The target was a multi-ubiquitin domain-containing protein from Pseudomonadota, or possibly a single domain of it. The binder was a helical miniprotein of 94 residues.

Target sequence: MTNAAQHATKIVLNLDEIEVHQEKLTYAQLVHLAYPQDPPADTSDFIYTITITYPDGESLSLARGDKPVPVKEGMVCHVRKTGRS

Starting binder: MSEEEIEKKLKKLIELRMKTFVKNDVKKFKSAEKAWIKFSFIMIKIGKRSIDALRDVLSEEERERLKETYIDMLEGFKKEFIKRFRKKKEELLQ

Backbone model:
Amino acid sequence: MTNAAQHATKIVLNLDEIEVHQEKLTYAQLVHLAYPQDPPADTSDFIYTITITYPDGESLSLARGDKPVPVKEGMVCHVRKTGRS
Amino acid sequence: MSEEEIEKKLKKLIELRMKTFVKNDVKKFKSAEKAWIKFSFIMIKIGKRSIDALRDVLSEEERERLKETYIDMLEGFKKEFIKRFRKKKEELLQ
């Protein structure tokens, strides 16, 4: 019950174990974490598919404009570019 | 990224999720075996999705081989999962 590592939450993004400090993440934030060299996702012609699987097994899809999703330790995020190349 | 690096990351994924499951979800199950069935079912879906997210760097054939390897890897965690589940369950009954 310490706050020594407050706000740092370990998640998995496309097989990369990363630490994030946000309590919630948006579509654009997740895309940027996965594809940091891509232009901002909210104005991109690329469509990104985001699926989040929480520790209890519940999953959701996150699209542009959706409400930010809560961050939980051990959640698994899959961000995939869907080929508007 | 090499297949060895990808397998290491998949192993770490299983380890992280197993730790999280044992921390938070043991009380939802009466038996370690039923818990393992639920955990492993979720992990199969997550692992396959994780591998398919690598379609930009791995061919379909490579991804299918890796999925087979991953399922074998996951099954190799069953003994450790059951051990940790039972230890946590005993702690909670205390």
């Amino acid at each position: 019950m310490t706050n020594a590592a407050q706000h740092a939450t370990k998640i998995v993004l496309n097989l990369d174990e990363i630490e994030v400090h946000q309590e919630k993440l948006t579509y654009a934030q997740l895309v940027h974490l996965a594809y940091p060299q891509d232009p901002p996702a909210d104005t991109s012609d690329f469509i990104y598919t985001i699926t989040i699987t929480y520790p209890d097994g519940e999953s959701l899809s996150l699209a542009r404009g959706d409400k930010p999703v809560p961050v939980k330790e051990g959640m698994v995020c899959h961000v995939r570019k869907t080929g508007r190349s | 990224m090499s297949e060895e690096e990808i397998e290491k990351k998949l192993k770490k994924l299983i380890e992280l999720r197993m730790k999280t499951f044992v921390k938070n979800d043991v009380k939802k199950f009466k038996s370690a075996e039923k818990a393992w069935i639920k955990f492993s079912f979720i992990m199969i879906k997550i692992g396959k999705r994780s591998i398919d997210a690598l379609r930009d760097v791995l061919s379909e054939e490579e991804r299918e081989r890796l999925k087979e390897t991953y399922i074998d890897m996951l099954e190799g965690f069953k003994k450790e999962f059951i051990k940790r589940f039972r230890k946590k369950k005993e702690e909670l009954l205390q």

The site on the target consisted of strand residues, including K10, V12, E17, T51, T53, V76, H78 and R80, and loop residues such as L15, P55, E73 and G74. The binder faced it with its first two helices. All structures and outcomes here were computed, and none was measured in an experiment. Each mutant was built from the best design so far and compared with it.

## Mutant 1: R17M

Binder R17, in helix 1, hydrogen-bonded to the backbone of target T53, Y54 and G74 and lay against P55, G74 and V76. The R17M mutant was predicted to bind more weakly and was dropped. Methionine still reached P55 and G74, but the hydrogen bonds and the V76 contact disappeared, and binder L10 and S50 lost touch with target L15. Methionine has no side-chain hydrogen-bond donor, and in this setting probably offered too little in exchange.

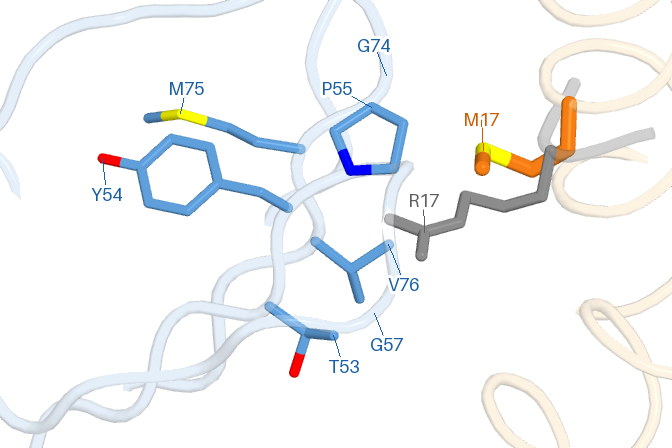
R17M is shown near target T53, Y54, P55, G74 and V76, with the old side chain in gray, the new one in orange and target residues in blue. Only one of the repeated predictions is pictured each time, with dashes for its possible hydrogen bonds; some don't hold up in repeat predictions, and the text doesn't count them.

## Mutant 2: R17K/K23R

This mutant replaced the same arginine along with K23, a helix 1 residue that only grazed target E73. Predicted binding was far weaker, and the starting design stayed. The complex could not be modelled reliably, so no new contacts could be read. Lysine may be unable to reproduce arginine's spread of hydrogen bonds, but K23R could also have been responsible.

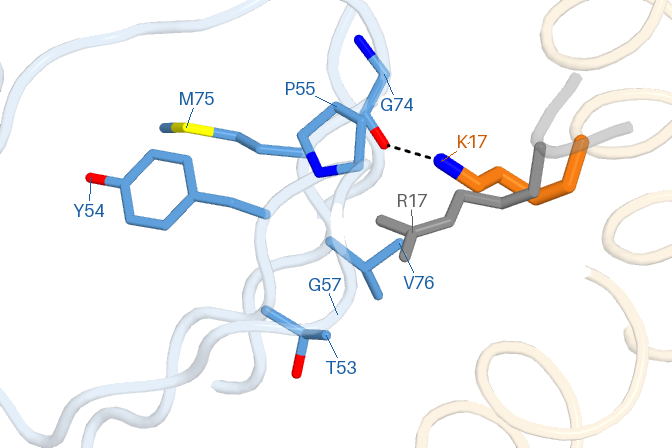
R17K is shown with target T53, Y54, P55, G74 and V76.

## Mutant 3: L54G

Binder L54, at the end of helix 2, made only glancing contact with target L15. With L54G, the binder was predicted to bind more weakly, and the substitution was discarded. Glycine made no lasting contact with the target. So marginal a contact hardly explains the result; glycine may also have loosened the helix.

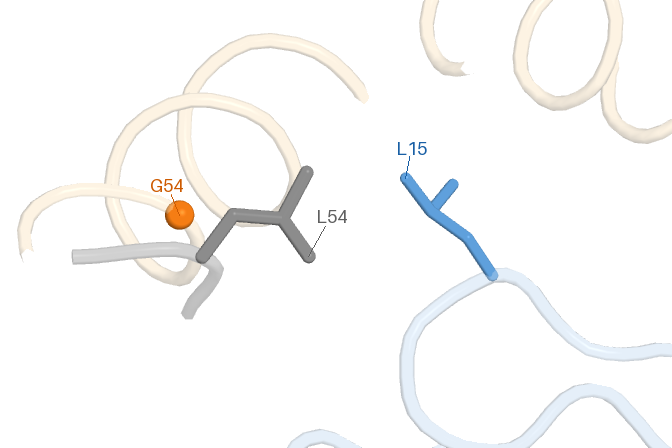
L54G is shown beside target L15.

## Mutant 4: R55D

Binder R55, in the loop after helix 2, placed its positive charge near target R80. The R55D mutant was predicted to bind more tightly and became the best design so far. Aspartate formed a salt bridge with R80, so the likely reason was that repulsion had become attraction.

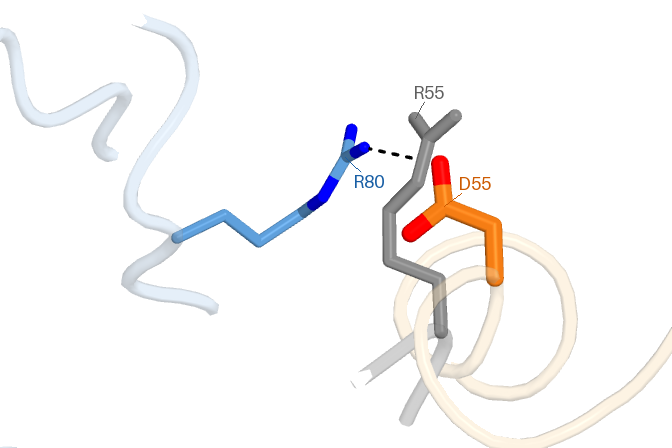
R55D is shown beside target R80.

## Mutant 5: I6L

Binder I6, early in helix 1, brushed target L15. I6L left predicted binding essentially unchanged and was not kept. Leucine brushed L15 in the same way, while binder S50 traded packing against target H78 for a backbone hydrogen bond to it. Similar hydrophobic side chains seemed interchangeable at this edge.

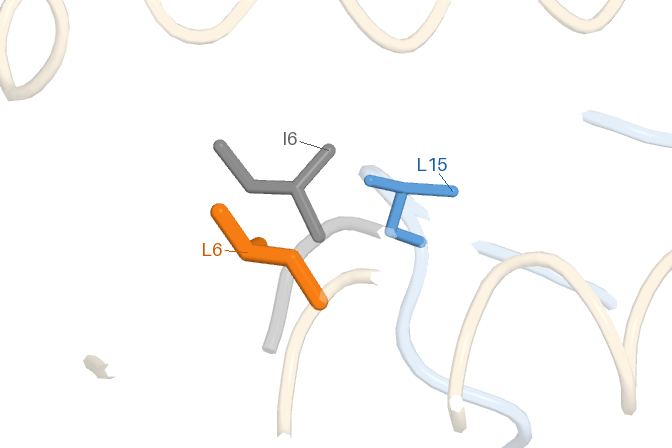
I6L is shown beside target L15.

## Mutant 6: L16F/R17M

In helix 1, L16 rested against target K10 and E17, while R17 hydrogen-bonded to the backbone of T53, Y54, P55 and G74 and also touched V76. Together, the substitutions were predicted to tighten binding, and both were carried forward.

F16 kept leucine's contacts and extended to target V12 and G74. M17 lay against G74 and V76, without the hydrogen bonds. Binder T20 also gained contact with target E73, and binder I42 with target D56. Since R17M alone had lowered predicted binding, the broad aromatic ring probably compensated or helped methionine settle. However, L16F was never tried alone, and R55D had been added since mutant 1.

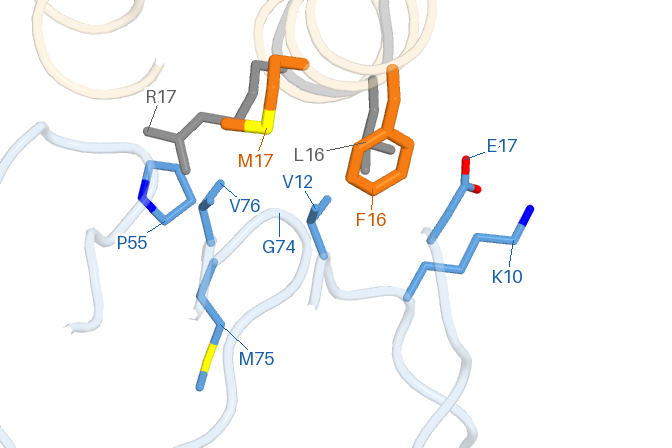
L16F/R17M is shown with target K10, V12, E17, P55, G74 and V76.

## Mutant 7: T20V

Binder T20, a turn further along helix 1, touched target E73. Tighter binding was predicted for T20V, which became the best design so far. Valine kept that contact and added target P55, which binder M17 now reached as well. Replacing a hydroxyl with a methyl group preserves the shape, and probably suited the nonpolar proline ring better.

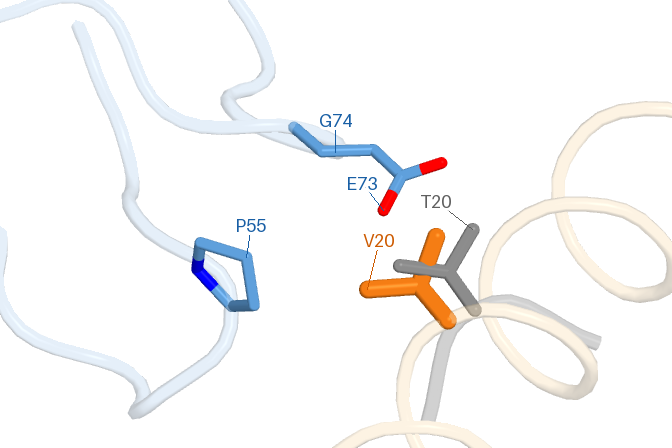
T20V is shown with target P55, E73 and G74.

## Mutant 8: I6Q

By this stage, binder I6 had no persistent contact with the target. The I6Q mutant was predicted to bind more weakly and was set aside. Glutamine grazed target L15, binder L10 gained contact with L15, and binder R49 hydrogen-bonded to target S59, but binder V20 lost target P55. These mixed shifts gave no clear explanation, although a polar residue at position 6 may have disturbed how helix 1 sat.

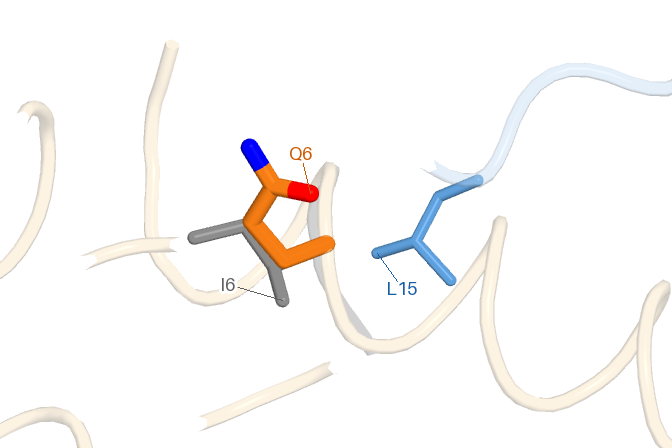
I6Q is shown beside target L15.

## Mutant 9: V20H/S50H

Binder V20 lay against target P55 and E73, and S50, in helix 2, touched and hydrogen-bonded to target H78. The double mutant was predicted to bind far more weakly, and neither substitution was kept.

H20 touched E73 and G74 but not P55, and H50 touched target L15 and H78 without the hydrogen bond. Binder M17 lost P55 and G74, while binder K19 came near the like charge of target K10. Bulky rings in place of small side chains probably displaced the helices, though the blame could not be divided between them.

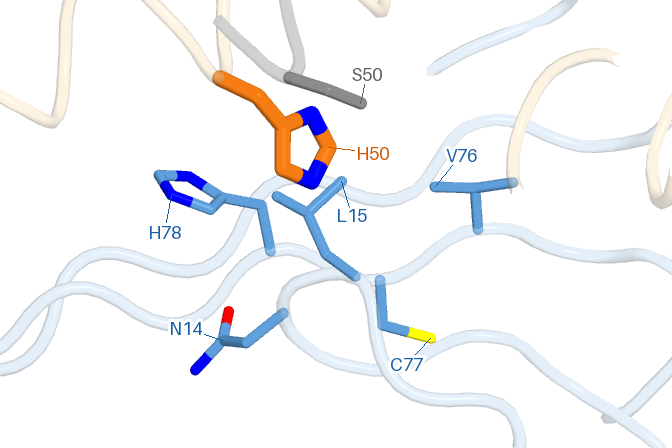
S50H is shown with target N14, L15, V76 and H78.

## Mutant 10: K45P/D55E

Binder K45, in helix 2, hydrogen-bonded to the backbone of target G57, and D55 formed the salt bridge with target R80. Predicted binding stayed about the same, so the best design so far was retained. Proline made no stable target contact, whereas glutamate preserved the bridge. Binder A53 lost target H78, binder S50 gained a backbone hydrogen bond to it, and binder L10 met target L15. At binder position 55, charge appeared to matter more than length.

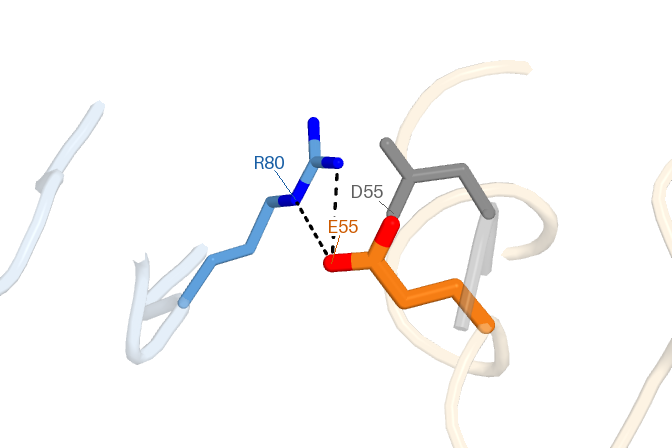
D55E is shown beside target R80.

## Mutant 11: I6V

This mutant returned to binder I6, which still lacked a lasting target contact. I6V made no appreciable difference to predicted binding and was not adopted. Valine just skimmed target L15. Across the variants tried, this position seemed to tolerate aliphatic residues better than polar glutamine.

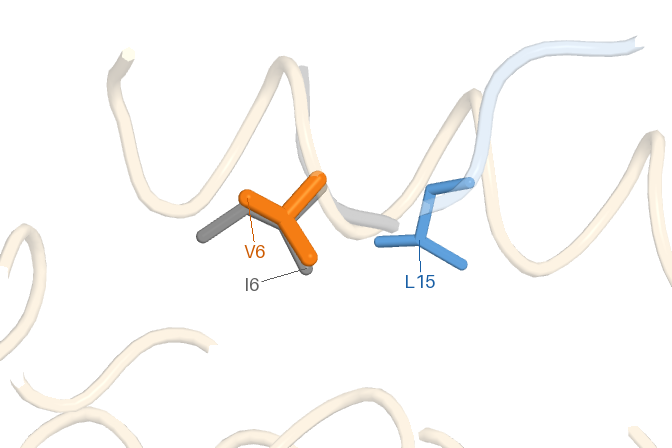
I6V is shown beside target L15.

## Mutant 12: K23L/I46M

Binder K23 now formed a salt bridge with target E73, and I46, in helix 2, sat against target T53 and V76. The pair was predicted to weaken binding and was dropped. L23 lost steady contact with the target, while M46 kept isoleucine's partners. Binder M17 also lost V76, V20 lost E73, and K45 lost its hydrogen bond to target G57. The missing salt bridge was a plausible cause, but methionine could equally have unsettled the nearby packing.

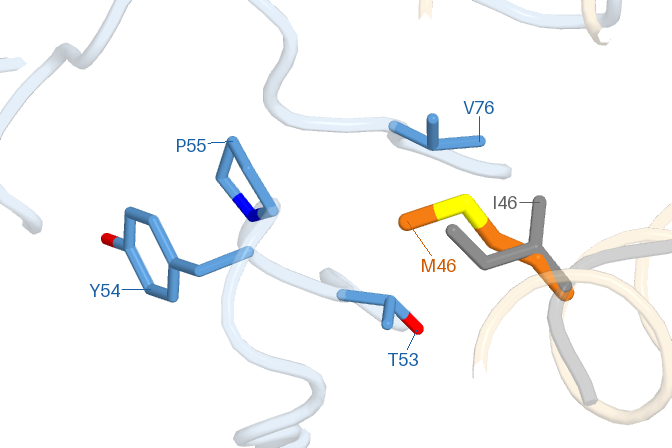
I46M is shown with target T53, Y54, P55 and V76.

## Mutant 13: R49H/A53Q

In helix 2, binder R49 hydrogen-bonded to target T53, and binder A53 touched target H78. This mutant was predicted to bind more tightly and became the best design so far. H49 lay against target T51 and hydrogen-bonded to it, while Q53 reached both H78 and R80. These mid-sized polar side chains probably fitted the polar strand surface well, but neither was tested separately.

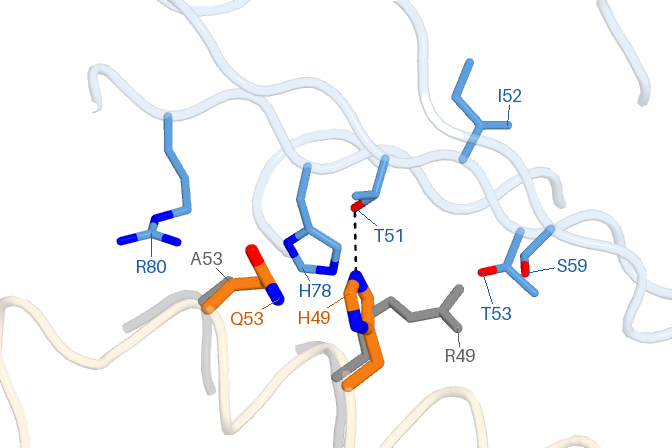
R49H/A53Q is shown with target T51, T53, S59, H78 and R80.

## Mutant 14: S31T/F77S

Neither binder S31, in a loop, nor F77, in helix 3, made a consistent contact with the target. Predicted binding was much as before, and the substitutions were not kept. The new residues also stayed clear of the target, which probably explained the indifference.

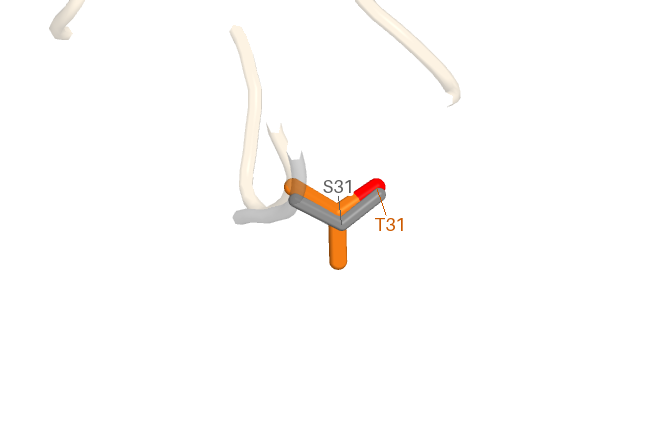
S31T is shown, with no target residue close enough to be drawn.

## Mutant 15: L13P

Binder L13, within helix 1, rested on target V12. Far weaker binding was predicted for L13P, and it was discarded. Proline lost V12 and only grazed target L15, although binder K45 gained a hydrogen bond to target S59 and binder H49 met target H78. Besides removing a hydrophobic contact, proline cannot donate a backbone hydrogen bond and probably distorted this interface helix.

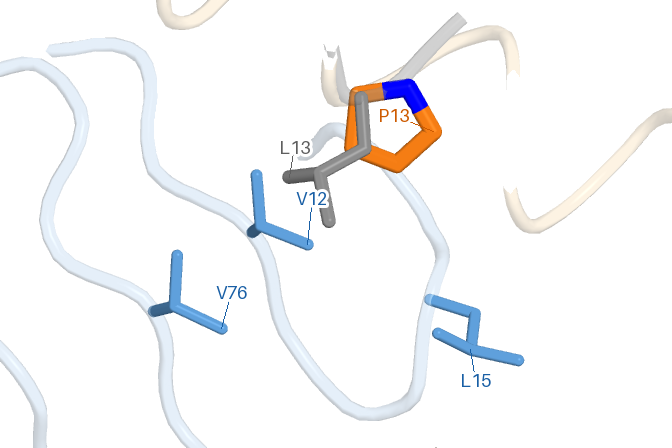
L13P is shown with target V12, L15 and V76.

## Mutant 16: K45P

Binder K45 still hydrogen-bonded to the backbone of target G57. On its own, K45P was predicted to bind about as tightly as the best design so far, and it was not adopted. As in mutant 10, proline had no regular target contact, suggesting that the hydrogen bond contributed little. The contacts did not explain why this helix position tolerated proline.

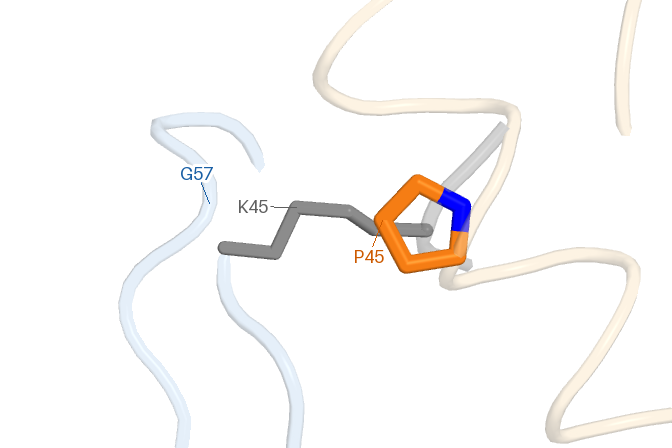
K45P is shown beside target G57.

## What the target wants from a binder

The best design overall was mutant 13, carrying L16F/R17M/T20V/R49H/A53Q/R55D. It was predicted to bind far more tightly than the starting binder, with a confidently modelled interface.

Final binder: MSEEEIEKKLKKLIEFMMKVFVKNDVKKFKSAEKAWIKFSFIMIKIGKHSIDQLDDVLSEEERERLKETYIDMLEGFKKEFIKRFRKKKEELLQ

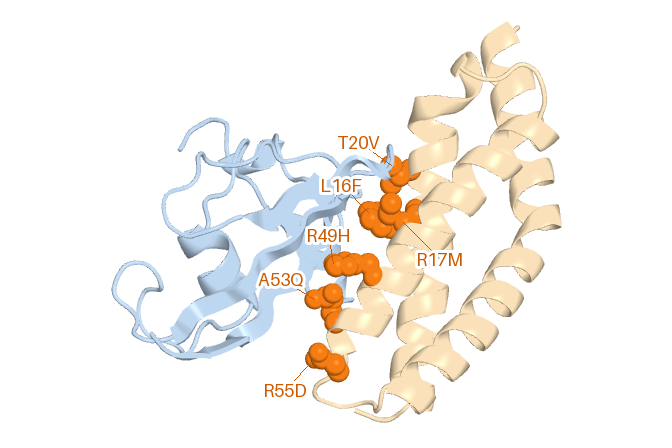
The whole final complex is shown with the target in pale blue, the binder in pale orange and the side chains that differ from the start as orange spheres.

The predictions favored a hydrophobic face on helix 1: L13 against target V12, an aromatic F16 across target K10, V12, E17 and G74, and a compact V20 against target P55 and E73. M17, covering target P55, G74 and V76, was favored only in a design that also had F16. Binder K9 and K23 bordered this face with salt bridges to target D16 and E73, though neither bridge was tested in isolation.

Along helix 2, the favored design kept I46 against target T53 and V76, then turned polar, with H49 at target T51, a small S50 at target H78, and Q53 at target H78 and R80. Binder position 55 was best given an acidic side chain to meet R80.

The predictions argued against a positive charge beside target R80, and against proline at binder position 13, glycine at 54, glutamine at 6 and methionine alone at 17. The pairs R17K/K23R, V20H/S50H and K23L/I46M were also disfavored, without showing which member was at fault.